# A minibinder at the strand edge of a DUF2141 protein

A tyrosine sits in a loop beside an exposed β-strand on the target, a DUF2141 domain-containing protein from Ignavibacteriota. Its ring offers a packing surface, while the strand offers backbone hydrogen bonds.

Target sequence: MKEIFYLIIFINCISFSIYAQTSKIKVTVLNLEKRKGNISIGLFNKPVGFPKKDSGSIGIEIPIKDSFVEHTFLNLEYGKYALAIYNDENKNGKLDRSIFGWPIEDYVFSNYAKGSFAPPSFEDASFQLRDSVLIELEFK

Starting minibinder, 73 residues: MSRLRFEIRSLDPDSGEVVYNLEQEFPDGTTHIRPRNGREPGRLTDSRYEVDVDADPEAAAALLALAERLMAR

Computed backbone of the complex, before any changes:
């Protein structure tokens, strides 16, 4: 009797785990024809540390070779996410500036969120992910 | 398309800066999100619209057409 009970519980736990595996976010950054360098994309799933890339975010750097760049973040859980995107034109010192020191025309957040004297909040930049999100963004 | 959401969010009432956000949900579970910067002088409040396409396909078509027009300005 106990052995069957534990087996039923175990099977149900496995079923819940399998159910949550396939979410993705595809990001397209448009209108890059006159821009140079890299596009830095940071993906965040919580407010703490946003928008600093070292705060448990997933990041990627993509060289600009076309009028746009694309990237797909795979194997994500359902939930709220936010994007912070920068055009890192100066390749020799991109780590020597915080987001606060970048020109306003060289960064964008999801929902085109902005703050007054600080970066926007995670909540203002956030969007919901269930199965799949395709999001288009461009610099101002 | 199965659901349409359109939001107009005021960023700065004094300048009239807004963000238009169009979200299109599809039966396969994909959501397409298209925010756009815009200006609406005098706007004091946010607007949010949501339509289930199967329940009201004419309202969905009208809302999409309005959203596309505002976002193209």
């Amino acid at each position: 009797m106990k052995e069957i009970f534990y087996l039923i519980i175990f099977i149900n736990c496995i079923s819940f785990s399998i159910y949550a595996q396939t979410s993705k976010i595809k990001v397209t950054v448009l209108n890059l024809e006159k821009r140079k360098g890299n596009i830095s994309i940071g993906l965040f799933n919580k407010p703490v540390g946003f928008p600093k890339k070292d705060s448990g975010s997933i990041g990627i750097e993509i060289p600009i070779k076309d009028s746009f760049v694309e990237h797909t973040f795979l194997n994500l859980e359902y939930g709220k996410y936010a994007l912070a995107i920068y055009n890192d034109e100066n390749k020799n010192g991109k780590l020597d500036r915080s987001i606060f020191g970048w020109p306003i025309e060289d960064y964008v957040f999801s929902n085109y969120a902005k703050g007054s004297f600080a970066p926007p909040s995670f909540e203002d930049a956030s969007f919901q992910l269930r199965d799949s999100v395709l999001i288009e963004l461009e610099f101002k | 398309m199965s659901r349409l959401r359109f939001e107009i969010r005021s960023l700065d009432p004094d300048s009239g800066e807004v963000v238009y956000n169009l979200e299109q949900e599809f039966p396969d579970g994909t959501t397409h999100i298209r925010p756009r910067n815009g200006r609406e002088p005098g706007r004091l409040t946010d607007s949010r619209y949501e339509v289930d396409v199967d329940a009201d396909p004419e309202a969905a078509a009208a809302l999409l057409a309005l959203a596309e027009r505002l976002m193209a300005r």

Every structure and binding outcome here is computed rather than measured.

Initially, the binder's third strand pairs with target S132 and L134 through T31 and I33, and binder V19, P35 and N37 surround the tyrosine, Y112. Each variant modifies the template, the best design so far, and its substitutions carry forward only if it improves on that design.

## 1. Positions 9 and 25

The variant carries R to K at position 9 and E to P at position 25; predicted affinity falls sharply, and no reliable complex emerges. In the template, first-strand R9 hydrogen-bonds to the backbone of target N111, and second-strand E25 forms a salt bridge with target R130. Lysine's shorter reach or proline's disruption of a strand could be responsible.

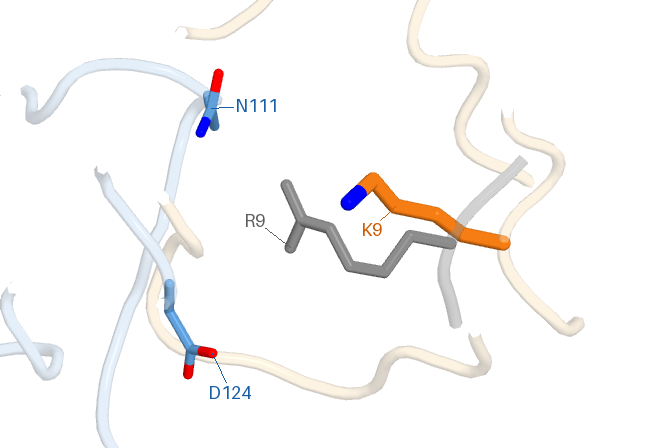
R to K at position 9, overlaid on the template's pose near target N111 and D124, with the old side chain gray, the new orange and target residues blue. Dashes in these pictures mark polar contacts in a single prediction; the description keeps to bonds found in a majority of the models.

## 2. Positions 21 and 35

In the modelled complex, the variant with N to M at position 21 and P to V at position 35 binds more favorably, and becomes the template. On the second strand, M21 rests against target N111, where asparagine had no steady partner. On the third, V35 keeps proline's contact with target Y112, exchanges N111 for L137 and adds backbone pairing with E136. Binder N37 also gains hydrogen bonds to target E138.

Valine supplies the backbone NH that proline lacks, plausibly extending the strand pairing, though methionine may share the credit.

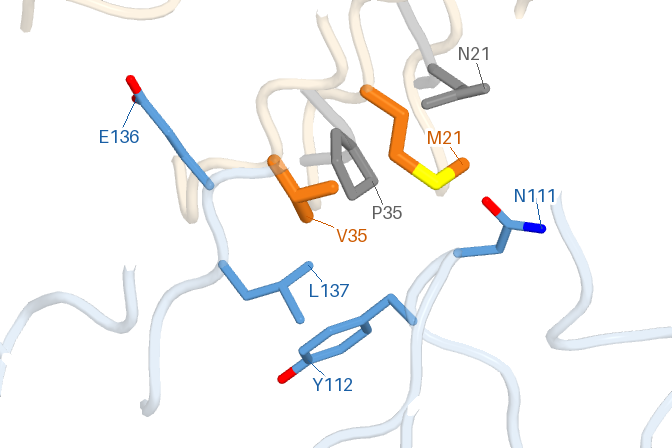
P to V at position 35 and N to M at position 21, with target N111, Y112, E136 and L137.

## 3. Positions 37 and 62

In silico, N to V at position 37 with A to R at position 62 should lower affinity greatly. Valine cannot reproduce the side-chain hydrogen bonding of third-strand N37 to target E138. Helical A62 has no lasting target contact, but its contribution cannot be separated.

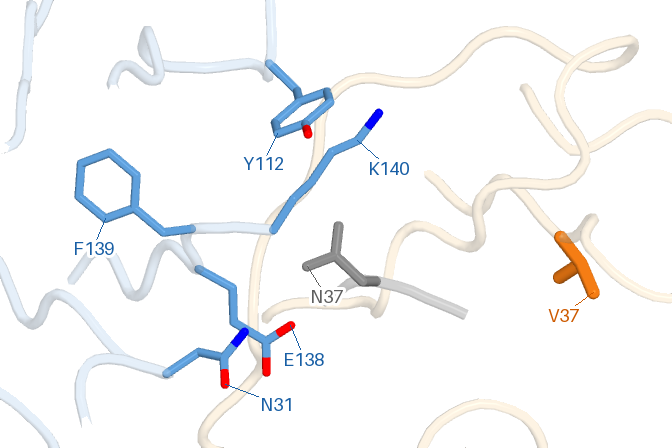
N to V at position 37, overlaid near target Y112 and E138.

## 4. Position 10

The substitution is S to R at position 10; its predicted standing is far below the template. This first-strand serine makes no steady contact with the target, so lost contacts do not explain the result.

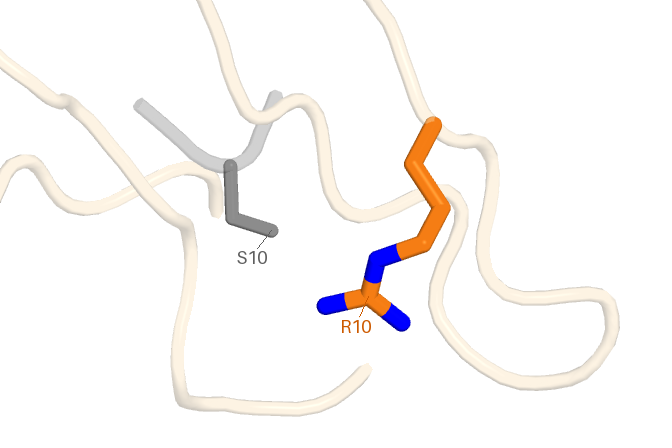
S to R at position 10 on the template's pose, with no target residue near enough to draw.

## 5. Position 73

Applied to the template, R to S at position 73 strongly disfavors predicted binding. The arginine ends the binder in a loop without a consistent target partner, leaving this loss unexplained too.

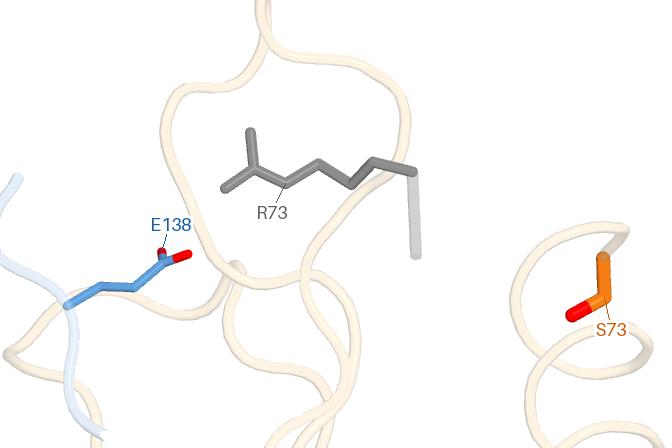
R to S at position 73, overlaid near target E138.

## 6. Positions 32 and 37

The variant carries H to V at position 32 and N to V at position 37; computed affinity drops steeply. In the template's third strand, H32 lies against target L134 and N37 bonds to target E138. Valine generally suits strands, but here it replaces both a ring and a hydrogen-bonding amide, and either loss could matter.

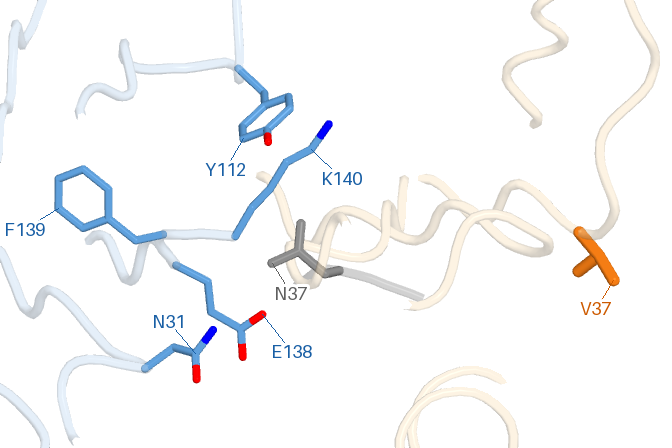
N to V at position 37, superimposed beside target Y112 and E138.

## 7. Positions 25 and 37

In simulations, the variant with E to R at position 25 and N to V at position 37 binds far less favorably. Binder E25 no longer holds target R130 in this template, so suspicion falls on the recurring loss of the amide that bonds to target E138.

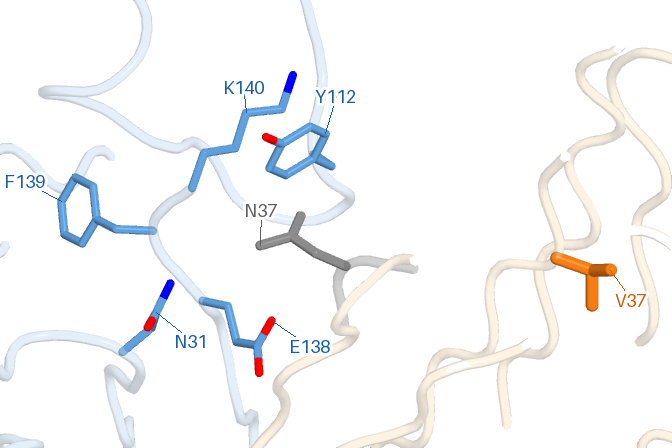
N to V at position 37, overlaid beside target Y112, E138 and K140.

## 8. Positions 28 and 37

Together, D to N at position 28 and N to H at position 37 are expected to lower affinity greatly. The binder's loop residue D28 only grazes target D131. Histidine can form hydrogen bonds, but its larger ring may not meet target E138 as asparagine does; neither substitution is tested alone.

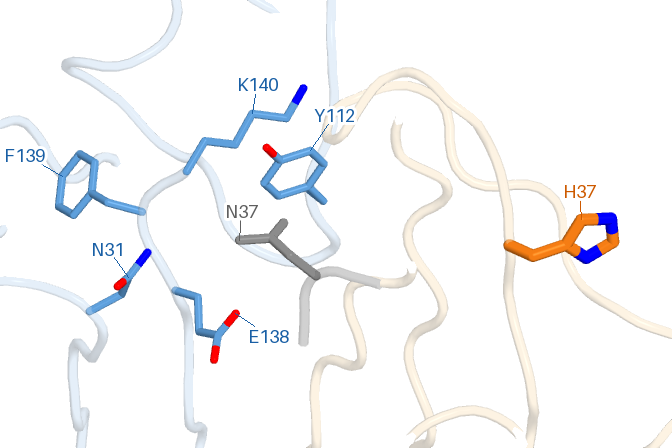
N to H at position 37, overlaid near target Y112 and E138.

## 9. Positions 29 and 36

The substitutions are G to L at position 29 and R to E at position 36; in prediction, the pair badly underperforms the template. On the third strand, G29 pairs with the backbone of target D131 and S132, while R36 lies against target E136 and E138, forming a salt bridge with the former. Leucine may crowd the pairing, and glutamate may be repelled by those acids.

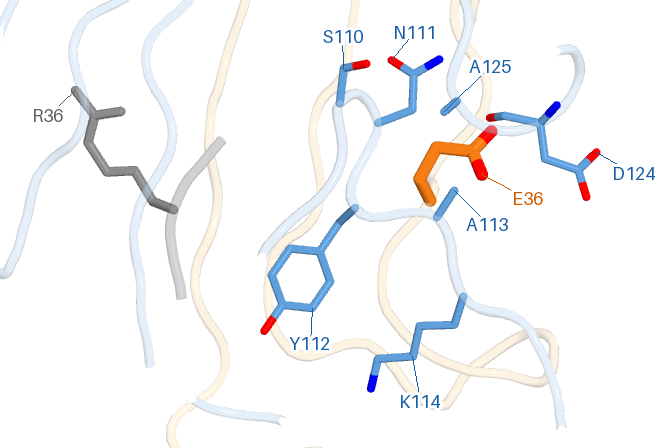
R to E at position 36, overlaid near target N111, Y112 and K114.

## 10. Positions 9 and 37

Applied together, R to E at position 9 and N to R at position 37 strongly disfavor modelled binding. Binder R9 hydrogen-bonds to the backbone of target N111 and Y112, a donor role glutamate cannot fill. Arginine at 37 complements target E138 in charge but may be too long. Either could account for the decline.

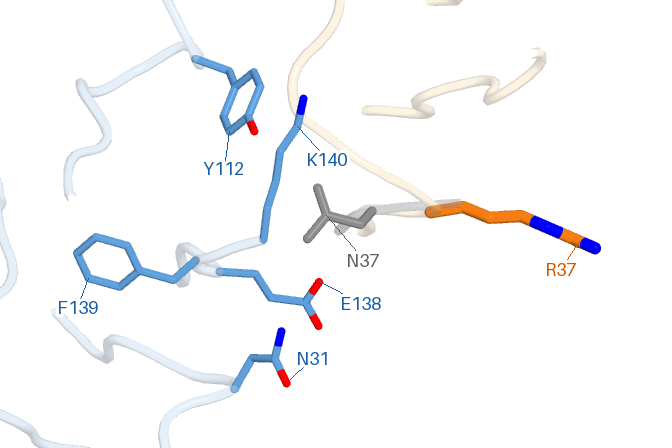
N to R at position 37, overlaid near target E138 and K140.

## 11. Position 37

The variant carries only N to V at position 37; predicted affinity decreases sharply, with no dependable bound arrangement. This substitution thus suffices to produce the kind of loss seen in variants 3, 6 and 7, probably by removing the amide's bond to target E138. Those variants therefore say little about their other substitutions.

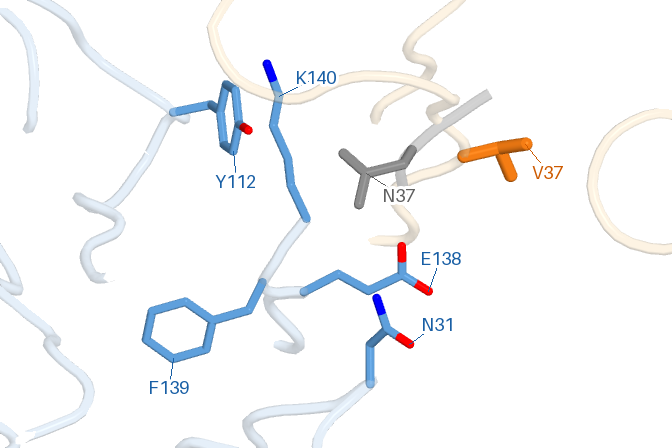
N to V at position 37, overlaid among target Y112, E138 and F139.

## 12. Positions 29 and 35

In simulations, the variant with G to N at position 29 and V to P at position 35 binds much less favorably. Restoring proline presumably breaks backbone pairing with target E136, although the starting design accommodates it. A side chain at 29 may also disturb pairing with target D131 and S132.

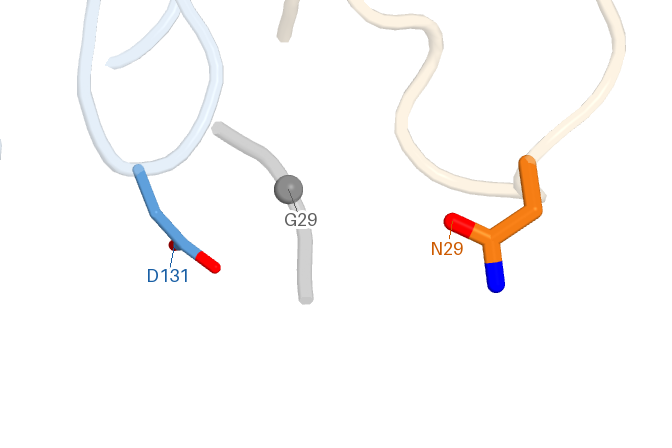
G to N at position 29, overlaid near target D131.

## 13. Position 30

In silico, T to H at position 30 should weaken binding greatly. Third-strand T30 only brushes target S132 and L134, so its contacts explain little. A compact, β-branched residue may support the paired strand better than a bulky ring.

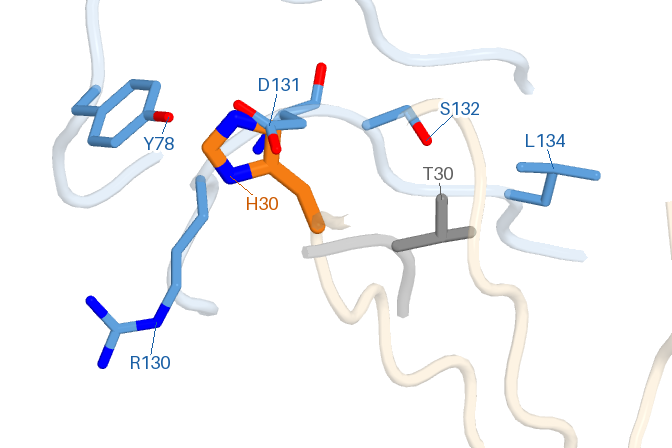
T to H at position 30, overlaid near target S132 and L134.

## 14. Positions 19 and 28

The substitutions are V to L at position 19 and D to E at position 28; their computed standing is far below the template. Second-strand V19 sits against target Y112, while D28 skims target D131. Both substitutions preserve chemical character but add length, suggesting a tight shape requirement at one position or both.

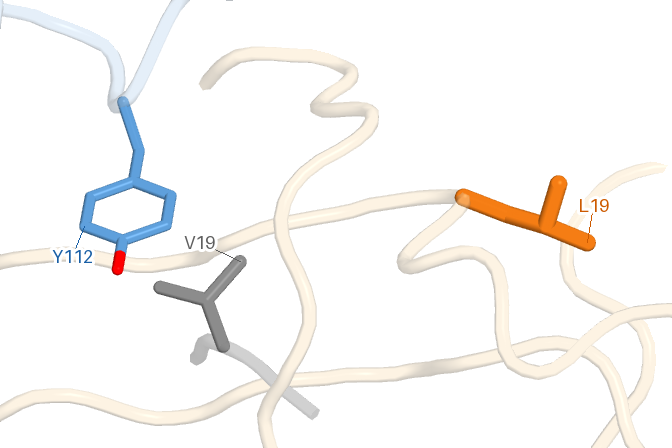
V to L at position 19, overlaid near target Y112.

## 15. Position 32

Applied alone, H to V at position 32 favors predicted binding, and this variant becomes the template. Valine touches target L134 more lightly than histidine does, so added packing is an unlikely cause. Its preference for β-structure may instead steady the third strand. In variant 6, the substitution at 37 apparently masks this benefit.

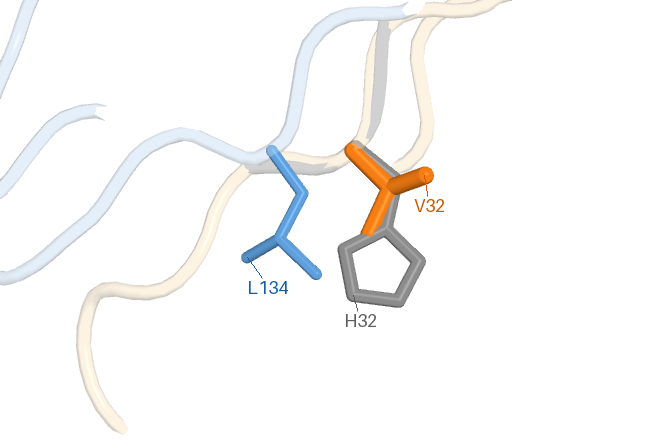
H to V at position 32, with target L134.

## 16. Positions 29 and 30

The variant carries G to K at position 29 and T to I at position 30; predicted affinity falls far below the template's. Binder T30 now hydrogen-bonds to target S132, and isoleucine keeps its branching but lacks its hydroxyl. Lysine may separately hinder backbone pairing with target D131 and S132.

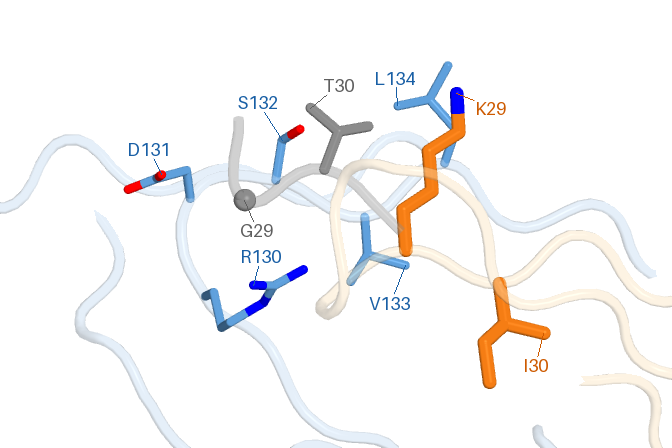
G to K at position 29 and T to I at position 30, overlaid near target D131, S132 and L134.

## What the target asks of a binder

The best design overall is variant 15, predicted to bind far better than the start. It combines N to M at position 21, H to V at position 32 and P to V at position 35.

Final sequence: MSRLRFEIRSLDPDSGEVVYMLEQEFPDGTTVIRVRNGREPGRLTDSRYEVDVDADPEAAAALLALAERLMAR

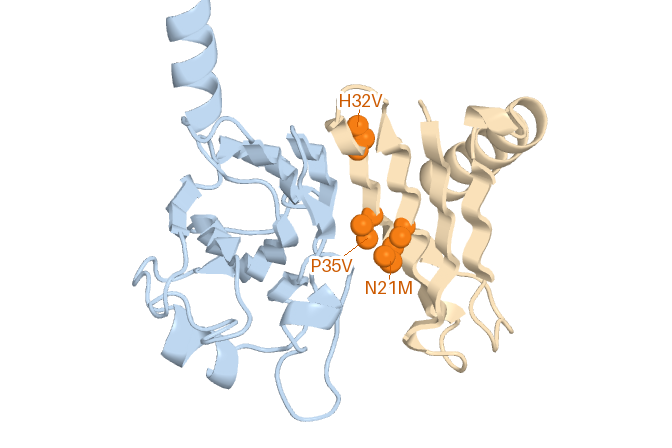
The final complex, target pale blue and binder pale orange, with side chains that differ from the start as orange spheres.

The predictions favor a binder strand paired along target D131 to E138. It begins with glycine at 29 and a small hydroxyl side chain at 30, continues through strand-forming valines at 32 and 35, and ends with R36 beside target E136 and asparagine at 37 bonded to target Y112 and E138. Binder I33, never varied, provides hydrophobic contact with target F127 and I135.

Around the target's N111 and Y112, the models favor nonpolar V19 and M21 with a long hydrogen-bond donor, R9. Binder E17 adds a salt bridge to target K140.

The predictions argue most directly against valine at 37, histidine at 30 and, for unexplained reasons, arginine at 10 and serine at 73. Paired substitutions also suggest avoiding side chains at 29, prolines within strands and charge reversal at 9 or 36.